Biochemist: The target is an Lrp/AsnC family transcriptional regulator from Alphaproteobacteria: MIKGIIEGYSLRLTPSYSENQVQAHLLVTLGPKYTASVQSLLRRIPEVRTIYSVSGNFDMIVMVEACSIKRLDAVIDEVGALDGVERTLSSLFLSTRLNR

The starting nanobody, numbered sequentially along its chain, is: EVQLQASGGGFVQPGGSLRLSCAASGYTDSIYGMGWFRQAPGKEREFVSAIYSSRSGRTYYADSVKGRFTISRDNSKNTVYLQMNSLRAEDTATYYCAPIRGYLMSKRPEDYDYWGQGTQVTVSS

Co-folded model of the target and the binder:
């Protein structure tokens, strides 16, 4: 959503473009028999960067990166609306406290 | 503590329309949205529709109601509406609204701890 100064250079994707991304984790629970179909649909969403199959209270962790908070919200909504997605729990990254 | 009041149910013929309301009062600071569920006699409670109160106002629908039901929100009144068109006999149920708290979006009834009173919708020829 940035103001015009930075947007004047948005067509040149640089390392600073990657640093301006907003990130979220989505924990996703699926209905029975929906794993393959949901994974296929998720792969078509460009902001979905990584999908983990997990055990426990959720079936997947979906890592999302977007160019703005508005776009991130839309992606989270798109994932939650997929046929076979029963629930999502999202967490927006605020800052990195440790990176090894 | 949040209080939810569902209203607007009634008797309608197939193909007819109804609009349900869910009004919230009390502490609404933790409500991220509102969801509609329904329970027909002898069946388990099932998801119908939900709306987030977040920036986008995201909406969700069960497959069985897509294209027929529309959920909307009036933020000035803390009220969510469910416009139900093209009603069918299988839509007959008690309709409940429930708060969506935090960043958990769930279509599972067991993830909700408060249901309020429901409103009866009866579709009969």
């Amino acid at each position: 959503m940035i103001k015009g100064i930075i947007e004047g250079y948005s067509l040149r994707l640089t390392p600073s473009y990657s640093e301006n991304q907003v990130q979220a984790h989505l924990l996703v629970t699926l209905g029975p028999k929906y794993t393959a179909s949901v994974q296929s649909l998720l792969r078509r969403i460009p902001e979905v960067r990584t999908i983990y199959s997990v055990s426990g209270n959720f079936d997947m962790i979906v890592m999302v990166e977007a160019c703005s908070i508005k776009r991130l919200d839309a992606v989270i909504d798109e994932v939650g609306a997929l046929d076979g997605v029963e629930r999502t729990l999202s967490s927006l990254f605020l800052s990195t406290r440790l990176n090894r | 503590e949040v209080q939810l009041q569902a209203s607007g149910g009634g008797f309608v013929q197939p193909g007819g329309s109804l609009r349900l309301s869910c009004a919230a009062s009390g502490y609404t600071d933790s409500i991220y949205g509102m969801g509609w569920f329904r329970q027909a006699p002898g069946k388990e409670r099932e998801f119908v529709s939900a709306i987030y109160s977040s920036r986008s106002g995201r909406t969700y629908y069960a497959d069985s109601v897509k294209g027929r039901f529309t959920i909307s929100r009036d933020n000035s009144k803390n009220t969510v509406y469910l416009q139900m068109n093209s009603l069918r006999a299988e839509d007959t149920a008690t309709y409940y609204c429930a708060p969506i708290r935090g960043y958990l979006m769930s279509k599972r009834p067991e993830d909700y701890d408060y249901w309020g009173q429901g409103t009866q919708v009866t579709v009969s020829s």

Structural biologist: All structures and binding effects here are model predictions, with nothing measured.

Biochemist: What comes of changing the binder's tyrosine 103 to arginine and leucine 104 to phenylalanine, both in CDR3?

Structural biologist: The variant outperforms the start in silico and becomes the baseline. The start has no reliable pose, but now Arg103 rests on target Ser90 and pairs with it backbone to backbone, while Phe104 lies against target Arg87 and Leu89. The ring plausibly suits that strand's greasy side-chain surfaces, though the swaps share the credit.

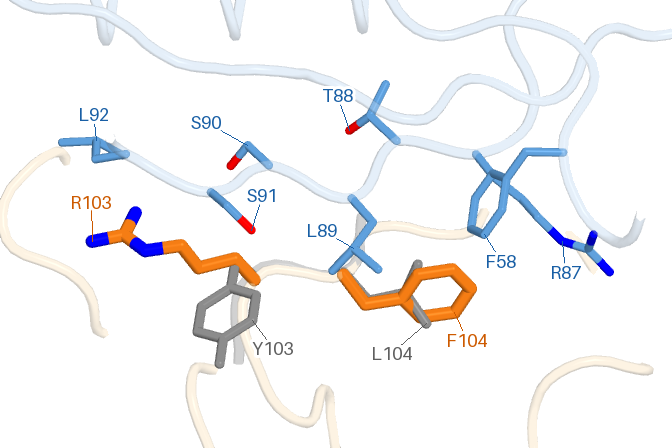
Tyrosine 103 to arginine and leucine 104 to phenylalanine near target Arg87, Leu89 and Ser90, with old side chains gray, new ones orange and target residues blue. The close-ups each come from a single predicted structure, whose polar contacts are dashed; the text follows the consensus of the predictions, so the two can differ.

Biochemist: What about phenylalanine 104 to proline with arginine 108 to glutamate?

Structural biologist: The modelled interface deteriorates sharply, leaving no trustworthy pose. Proline removes the ring and constrains the backbone. Binder Arg108 hydrogen-bonds to the target's Leu30 backbone and leans on Glu86 and Arg87; glutamate there might be repelled by Glu86.

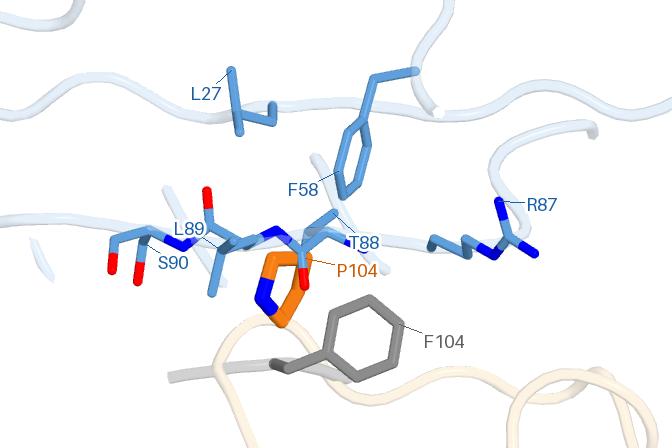
Phenylalanine 104 to proline, overlaid on the baseline pose near target Arg87 and Leu89.

Biochemist: And arginine 55 to asparagine in CDR2, with serine 106 to tyrosine in CDR3?

Structural biologist: It underperforms badly in silico and finds no dependable pose. Arg55 only grazes target Ile69 and Asp73, and Ser106 only brushes Glu86 and Arg87, so lost contacts explain little. Tyrosine may be too bulky at 106.

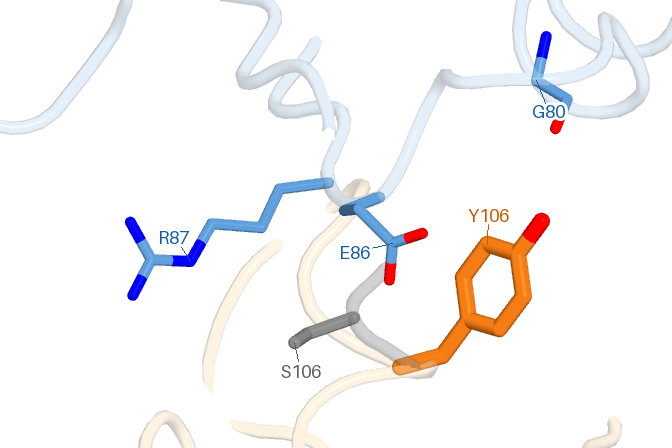
Serine 106 to tyrosine, overlaid on the baseline pose near target Glu86 and Arg87.

Biochemist: Suppose we combine arginine 55 to glutamine, phenylalanine 104 to histidine, lysine 107 to phenylalanine and aspartate 111 to glutamate?

Structural biologist: The modelled interaction gets much weaker, and the placement becomes uncertain. Besides making the ring at 104 more polar, this alters Lys107, which pairs with the backbone of target Glu86, and Asp111, which forms a salt bridge with target Arg87. No single swap can be blamed.

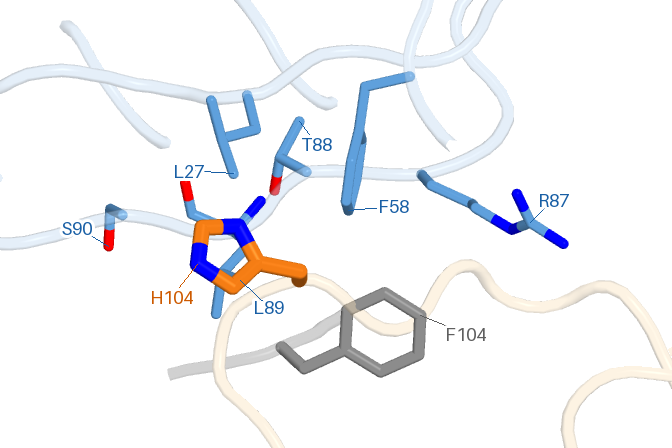
Phenylalanine 104 to histidine, overlaid on the baseline pose near target Arg87 and Leu89.

Biochemist: How does tyrosine 52 to phenylalanine in CDR2 fare with aspartate 111 to valine?

Structural biologist: The modelled interface deteriorates greatly, and no convincing pose remains. Tyr52 merely skims target Thr88, so I suspect the valine, which cannot keep the salt bridge to Arg87.

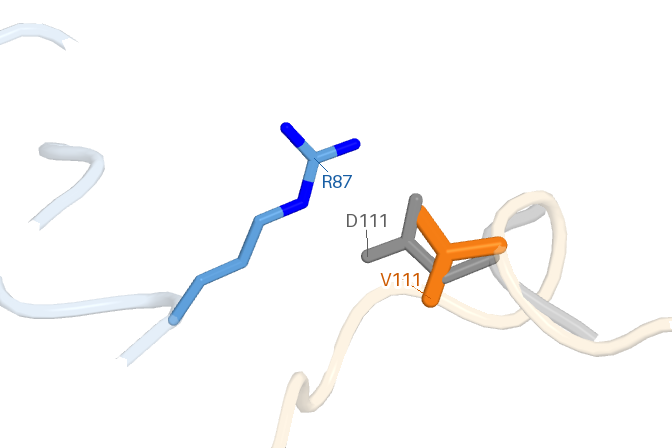
Aspartate 111 to valine, overlaid on the baseline pose beside target Arg87.

Biochemist: What about arginine 108 to aspartate and aspartate 111 to glutamate?

Structural biologist: That underperforms heavily in silico, without a settled pose. Removing Arg108 should relieve repulsion from target Arg87, but it gives up the bond to Leu30 and puts an acid by Glu86. Glu111 keeps the charge, yet its extra length may misplace it.

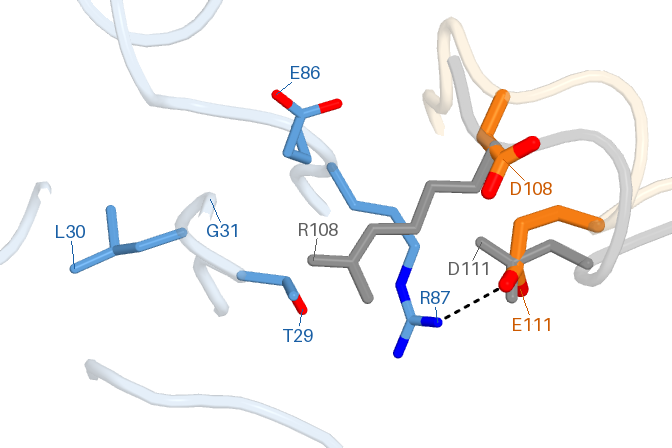
Arginine 108 to aspartate and aspartate 111 to glutamate near target Leu30, Glu86 and Arg87.

Biochemist: In CDR2, what do serine 56 to isoleucine and arginine 58 to glutamate do?

Structural biologist: The modelled interaction gets weaker, and the pose is unreliable. Ser56 has no persistent contact in this baseline, whereas Arg58 forms salt bridges with Asp73 and Asp77 on the target's helix. Reversing its charge probably turns attraction into repulsion.

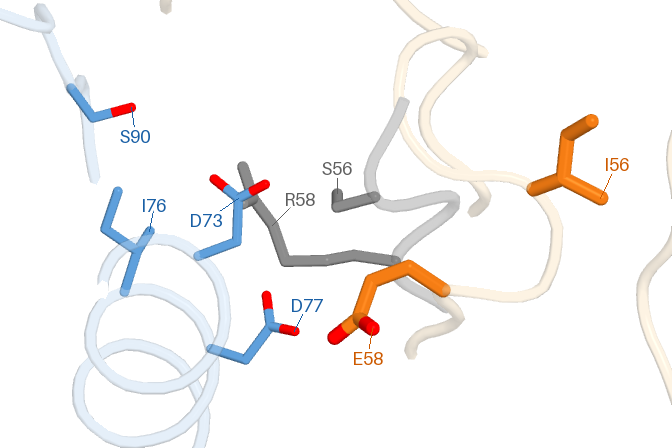
Serine 56 to isoleucine and arginine 58 to glutamate, overlaid on the baseline pose near target Asp73 and Asp77.

Biochemist: And phenylalanine 104 to tyrosine with arginine 108 to glycine?

Structural biologist: The variant underperforms by a wide margin in silico, with no clear pose. Tyrosine adds a hydroxyl that may sit poorly by target Leu89, while glycine removes the side chain covering Glu86 and Arg87 and may loosen the loop.

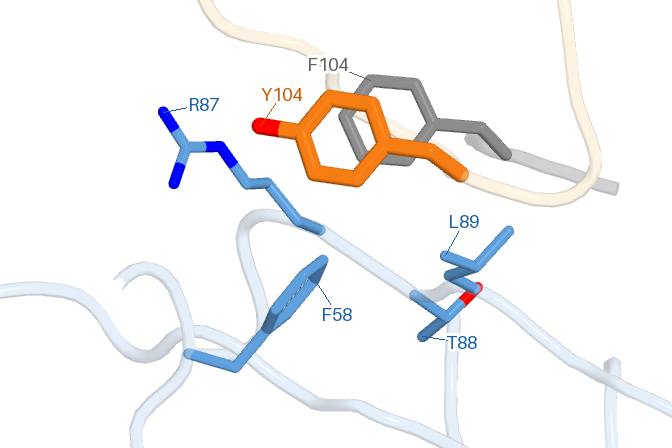
Phenylalanine 104 to tyrosine, overlaid on the baseline pose near target Arg87 and Leu89.

Biochemist: What happens with tyrosine 52 to histidine and methionine 105 to phenylalanine?

Structural biologist: The modelled interface improves, and both swaps enter the baseline. Phe105 keeps methionine's backbone pairing with target Thr88 but loses its packing on Gly80 and Arg87. His52 grazes Asp77 instead of Thr88, and the binder's framework Tyr60 gains a hydrogen bond to the Asp77 backbone. The benefit may come from better seating on the helix.

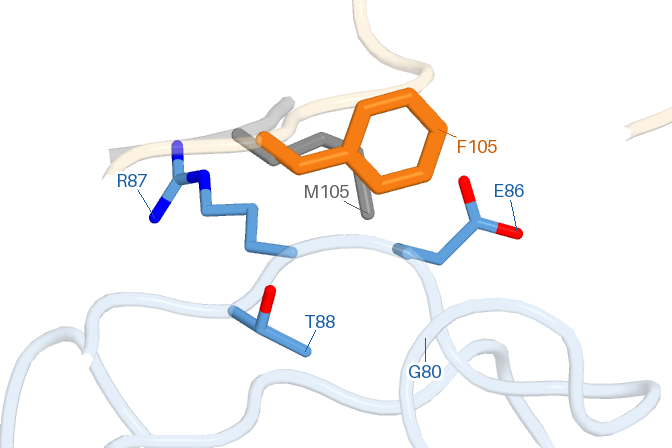
Methionine 105 to phenylalanine near target Gly80, Arg87 and Thr88.

Biochemist: How about arginine 58 to asparagine with arginine 103 to tyrosine?

Structural biologist: The modelled interaction gets far weaker. By now Arg103 forms a salt bridge with target Asp73, hydrogen-bonds to Ser90 through backbone and side chain, and packs against Ser90 and Leu92. Tyrosine only skims that strand. Asn58 gives up arginine's contact with target Glu78 but gains a hydrogen bond to Asp77, so position 103 looks the likelier cause.

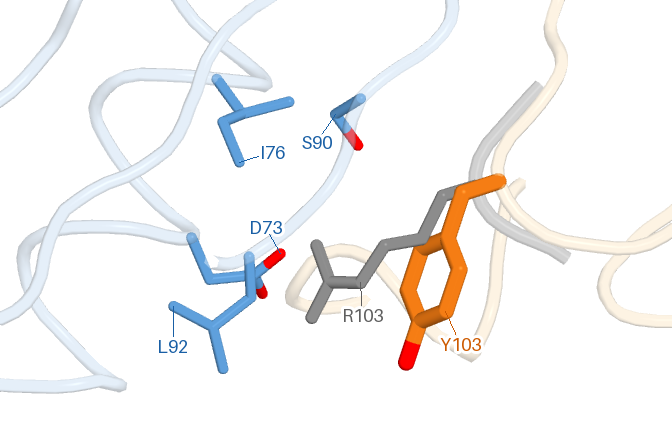
Arginine 103 to tyrosine near target Asp73, Ser90 and Leu92.

Biochemist: What of histidine 52 to lysine and arginine 108 to isoleucine?

Structural biologist: This outperforms the baseline in silico and replaces it. Where histidine hardly reaches target Asp77, Lys52 lies against it and forms a salt bridge. Ile108 packs on both Glu86 and Arg87, without arginine's positive charge crowding Arg87. Better charge matching at either site could explain the gain.

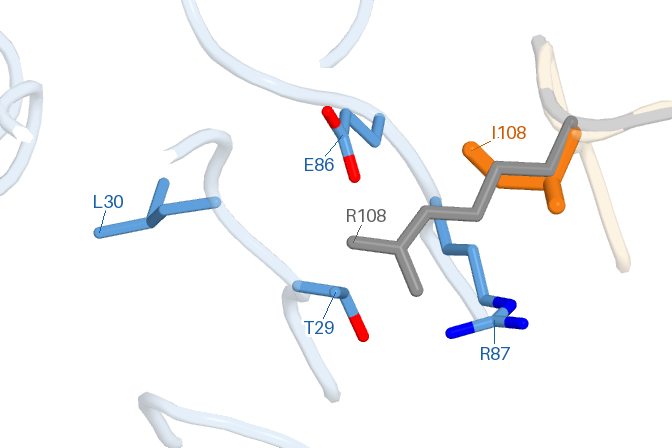
Arginine 108 to isoleucine near target Glu86 and Arg87.

Biochemist: And serine 30 to glycine in CDR1, with lysine 107 to arginine?

Structural biologist: The modelled interaction is essentially unchanged, so the baseline stays. Position 30 makes no lasting contact either way. Arg107 keeps lysine's hydrogen bonds to the backbone of target Val85 and Glu86 and adds a bond to Gly80, with no evident benefit.

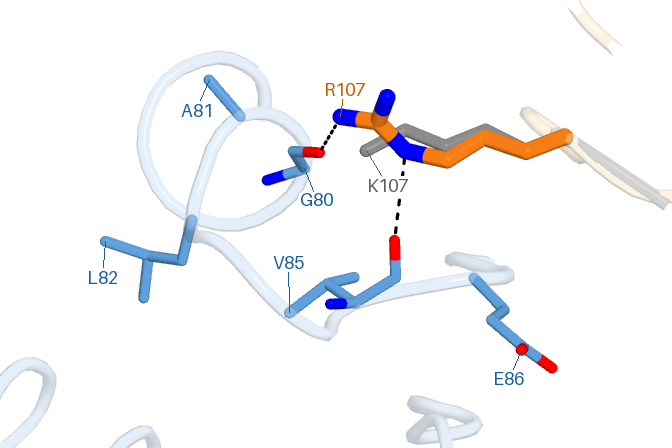
Lysine 107 to arginine near target Gly80, Val85 and Glu86.

Biochemist: Take arginine 103 to tyrosine, phenylalanine 104 to valine, lysine 107 to arginine and isoleucine 108 to histidine. What follows?

Structural biologist: The modelled interface deteriorates severely and has no credible pose. Arg107 appears tolerable from the previous variant. More likely causes are losing the charge that meets target Asp73, shrinking the side chain over Leu89, and making 108 more polar.

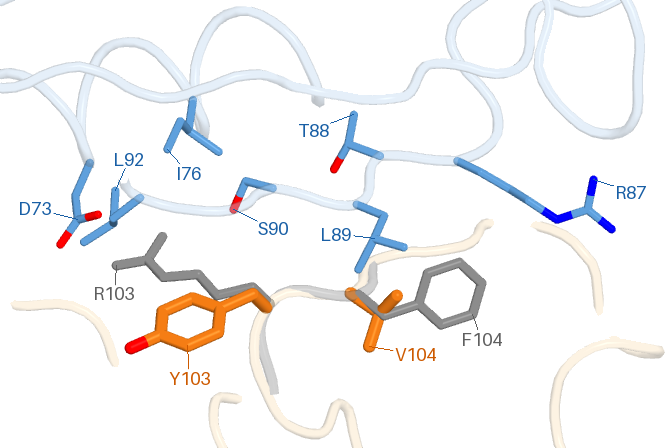
Arginine 103 to tyrosine and phenylalanine 104 to valine, overlaid on the baseline pose near target Asp73, Arg87 and Leu89.

Biochemist: And arginine 103 to tyrosine, phenylalanine 104 to leucine, isoleucine 108 to arginine and proline 109 to alanine?

Structural biologist: It strongly underperforms in silico. Tyr103 keeps backbone pairing with target Ser90 but loses Asp73 and Leu92. Leu104 touches Leu89 but no longer Arg87, and Arg108 trades packing for a like charge near Arg87. Position 109 stays out of steady contact. Binder Lys107 also loses its bond to Val85, and Arg58's new contact with Ala81 evidently cannot compensate.

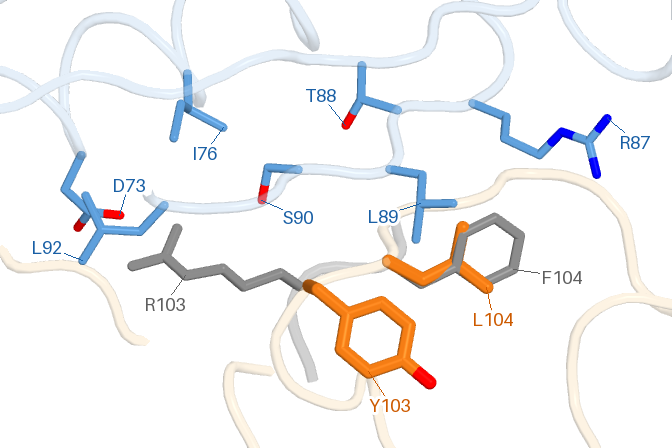
Arginine 103 to tyrosine and phenylalanine 104 to leucine near target Asp73, Arg87, Leu89 and Ser90.

Biochemist: What about serine 30 to glycine and tyrosine 32 to asparagine in CDR1, plus serine 54 to threonine and arginine 55 to serine in CDR2?

Structural biologist: The modelled interaction gets stronger, and all four carry forward. Neither CDR1 position holds a contact before or after, and Thr54 keeps serine's hydrogen bond to target Asp77. Ser55 settles against target Lys70, whereas Arg55 has no stable partner. A small neutral residue may suit that positive neighbour, though this swap isn't isolated.

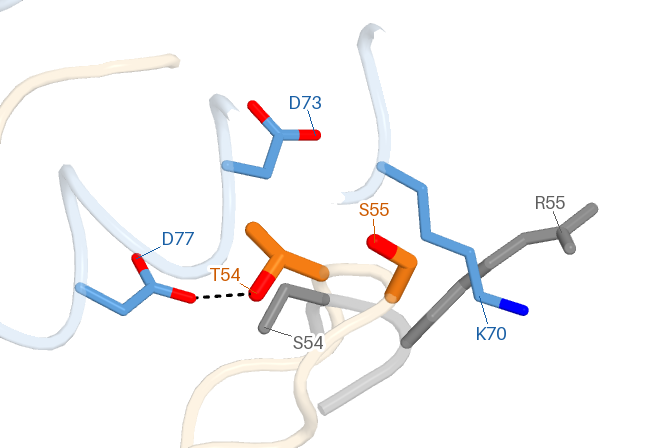
Serine 54 to threonine and arginine 55 to serine near target Lys70, Asp73 and Asp77.

Biochemist: How do phenylalanine 105 to tyrosine and aspartate 111 to glutamine fare?

Structural biologist: The modelled interface deteriorates markedly, and the pose becomes doubtful. Glutamine lacks the charge for Asp111's salt bridge to target Arg87. Phe105 bonds to Thr88 through its backbone, so the contacts don't show whether the added hydroxyl matters.

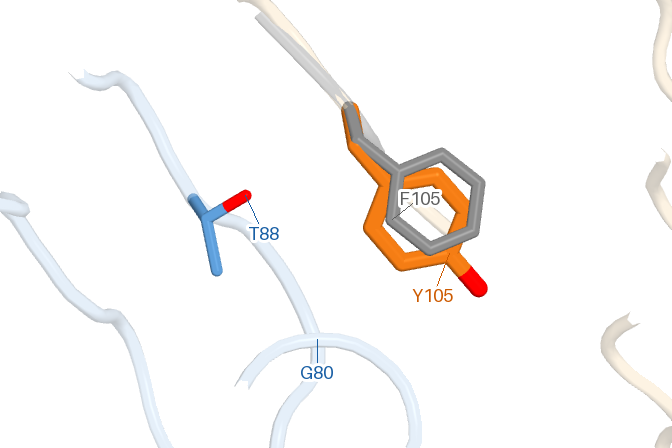
Phenylalanine 105 to tyrosine near target Gly80 and Thr88.

Biochemist: And serine 56 to glycine with isoleucine 108 to valine?

Structural biologist: The variant performs about equally in silico and isn't adopted. Valine covers target Glu86 and Arg87 as isoleucine does. Gly56 loses the hydrogen bond that Ser56 now makes to Asp77, but binder Thr54 gains contact with Asp73, and Ser55 shifts from Lys70 to pack and hydrogen-bond at Ala74. Those changes may offset each other.

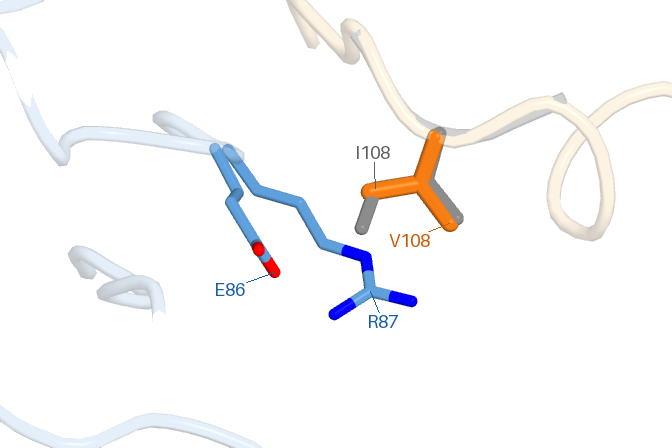
Isoleucine 108 to valine beside target Glu86 and Arg87.

Biochemist: What do serine 55 to histidine and serine 106 to arginine do?

Structural biologist: The modelled interaction gets much weaker, with no well-defined pose. Both enlarge a small residue: histidine may crowd target Lys70, and arginine brings bulk and positive charge to where serine just brushes Glu86 and Arg87.

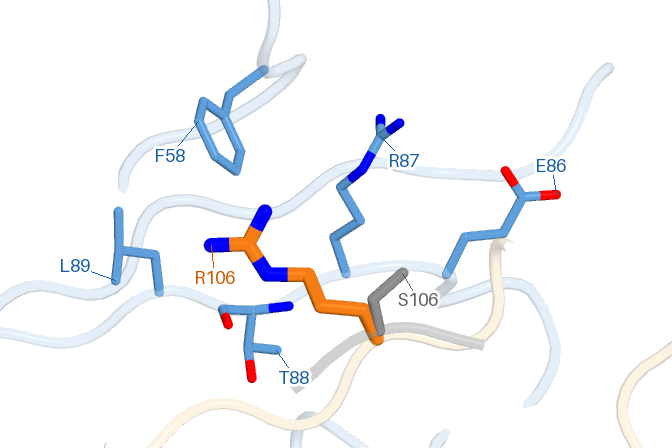
Serine 106 to arginine, overlaid on the baseline pose near target Glu86 and Arg87.

Biochemist: And phenylalanine 105 to serine with aspartate 111 to tyrosine?

Structural biologist: It underperforms drastically in silico and lacks a reliable pose. Tyrosine cannot form the salt bridge with target Arg87. Serine could in principle keep the backbone pairing with Thr88, but a large side chain may help shape the loop.

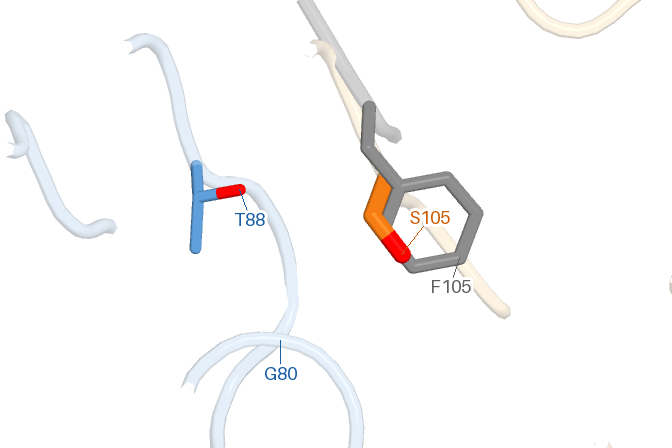
Phenylalanine 105 to serine near target Gly80 and Thr88.

Biochemist: Which design is best overall?

Structural biologist: The baseline carrying Gly30, Asn32, Lys52, Thr54, Ser55, Arg103, Phe104, Phe105 and Ile108. It far outperforms the start in silico, with a confidently predicted interface: EVQLQASGGGFVQPGGSLRLSCAASGYTDGINGMGWFRQAPGKEREFVSAIKSTSSGRTYYADSVKGRFTISRDNSKNTVYLQMNSLRAEDTATYYCAPIRGRFFSKIPEDYDYWGQGTQVTVSS

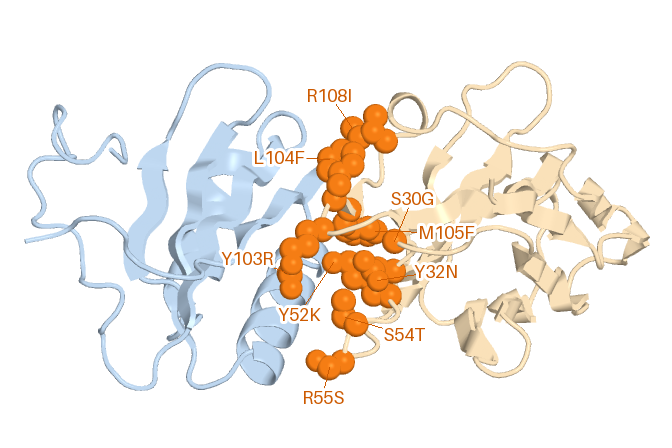
The final complex, with the target pale blue, the binder pale orange and side chains that differ from the start as orange spheres.

Biochemist: So what does this target want from a binder?

Structural biologist: The predictions favor a CDR3 that pairs its backbone with the target's strand, through binder positions 103, 105 and 107 meeting Ser90, Thr88 and Glu86. They favor arginine at 103 to reach target Asp73, phenylalanine at 104 over Arg87 and Leu89, and aspartate at 111 for the salt bridge to Arg87. Phenylalanine suits 105, lysine or arginine fits 107, and isoleucine or valine suits 108.

On the helix, they favor surrounding target Asp77 with positive and hydrogen-bonding groups: the binder's Lys52, Thr54, Ser56, Arg58 and Tyr60, with a small serine at 55 beside target Lys70.

They disfavor acids at binder positions 58 and 108, bulk at 106, tyrosine at 103, and replacing Phe104 or Asp111, even conservatively. Every variant combines swaps, so these individual preferences remain inferences.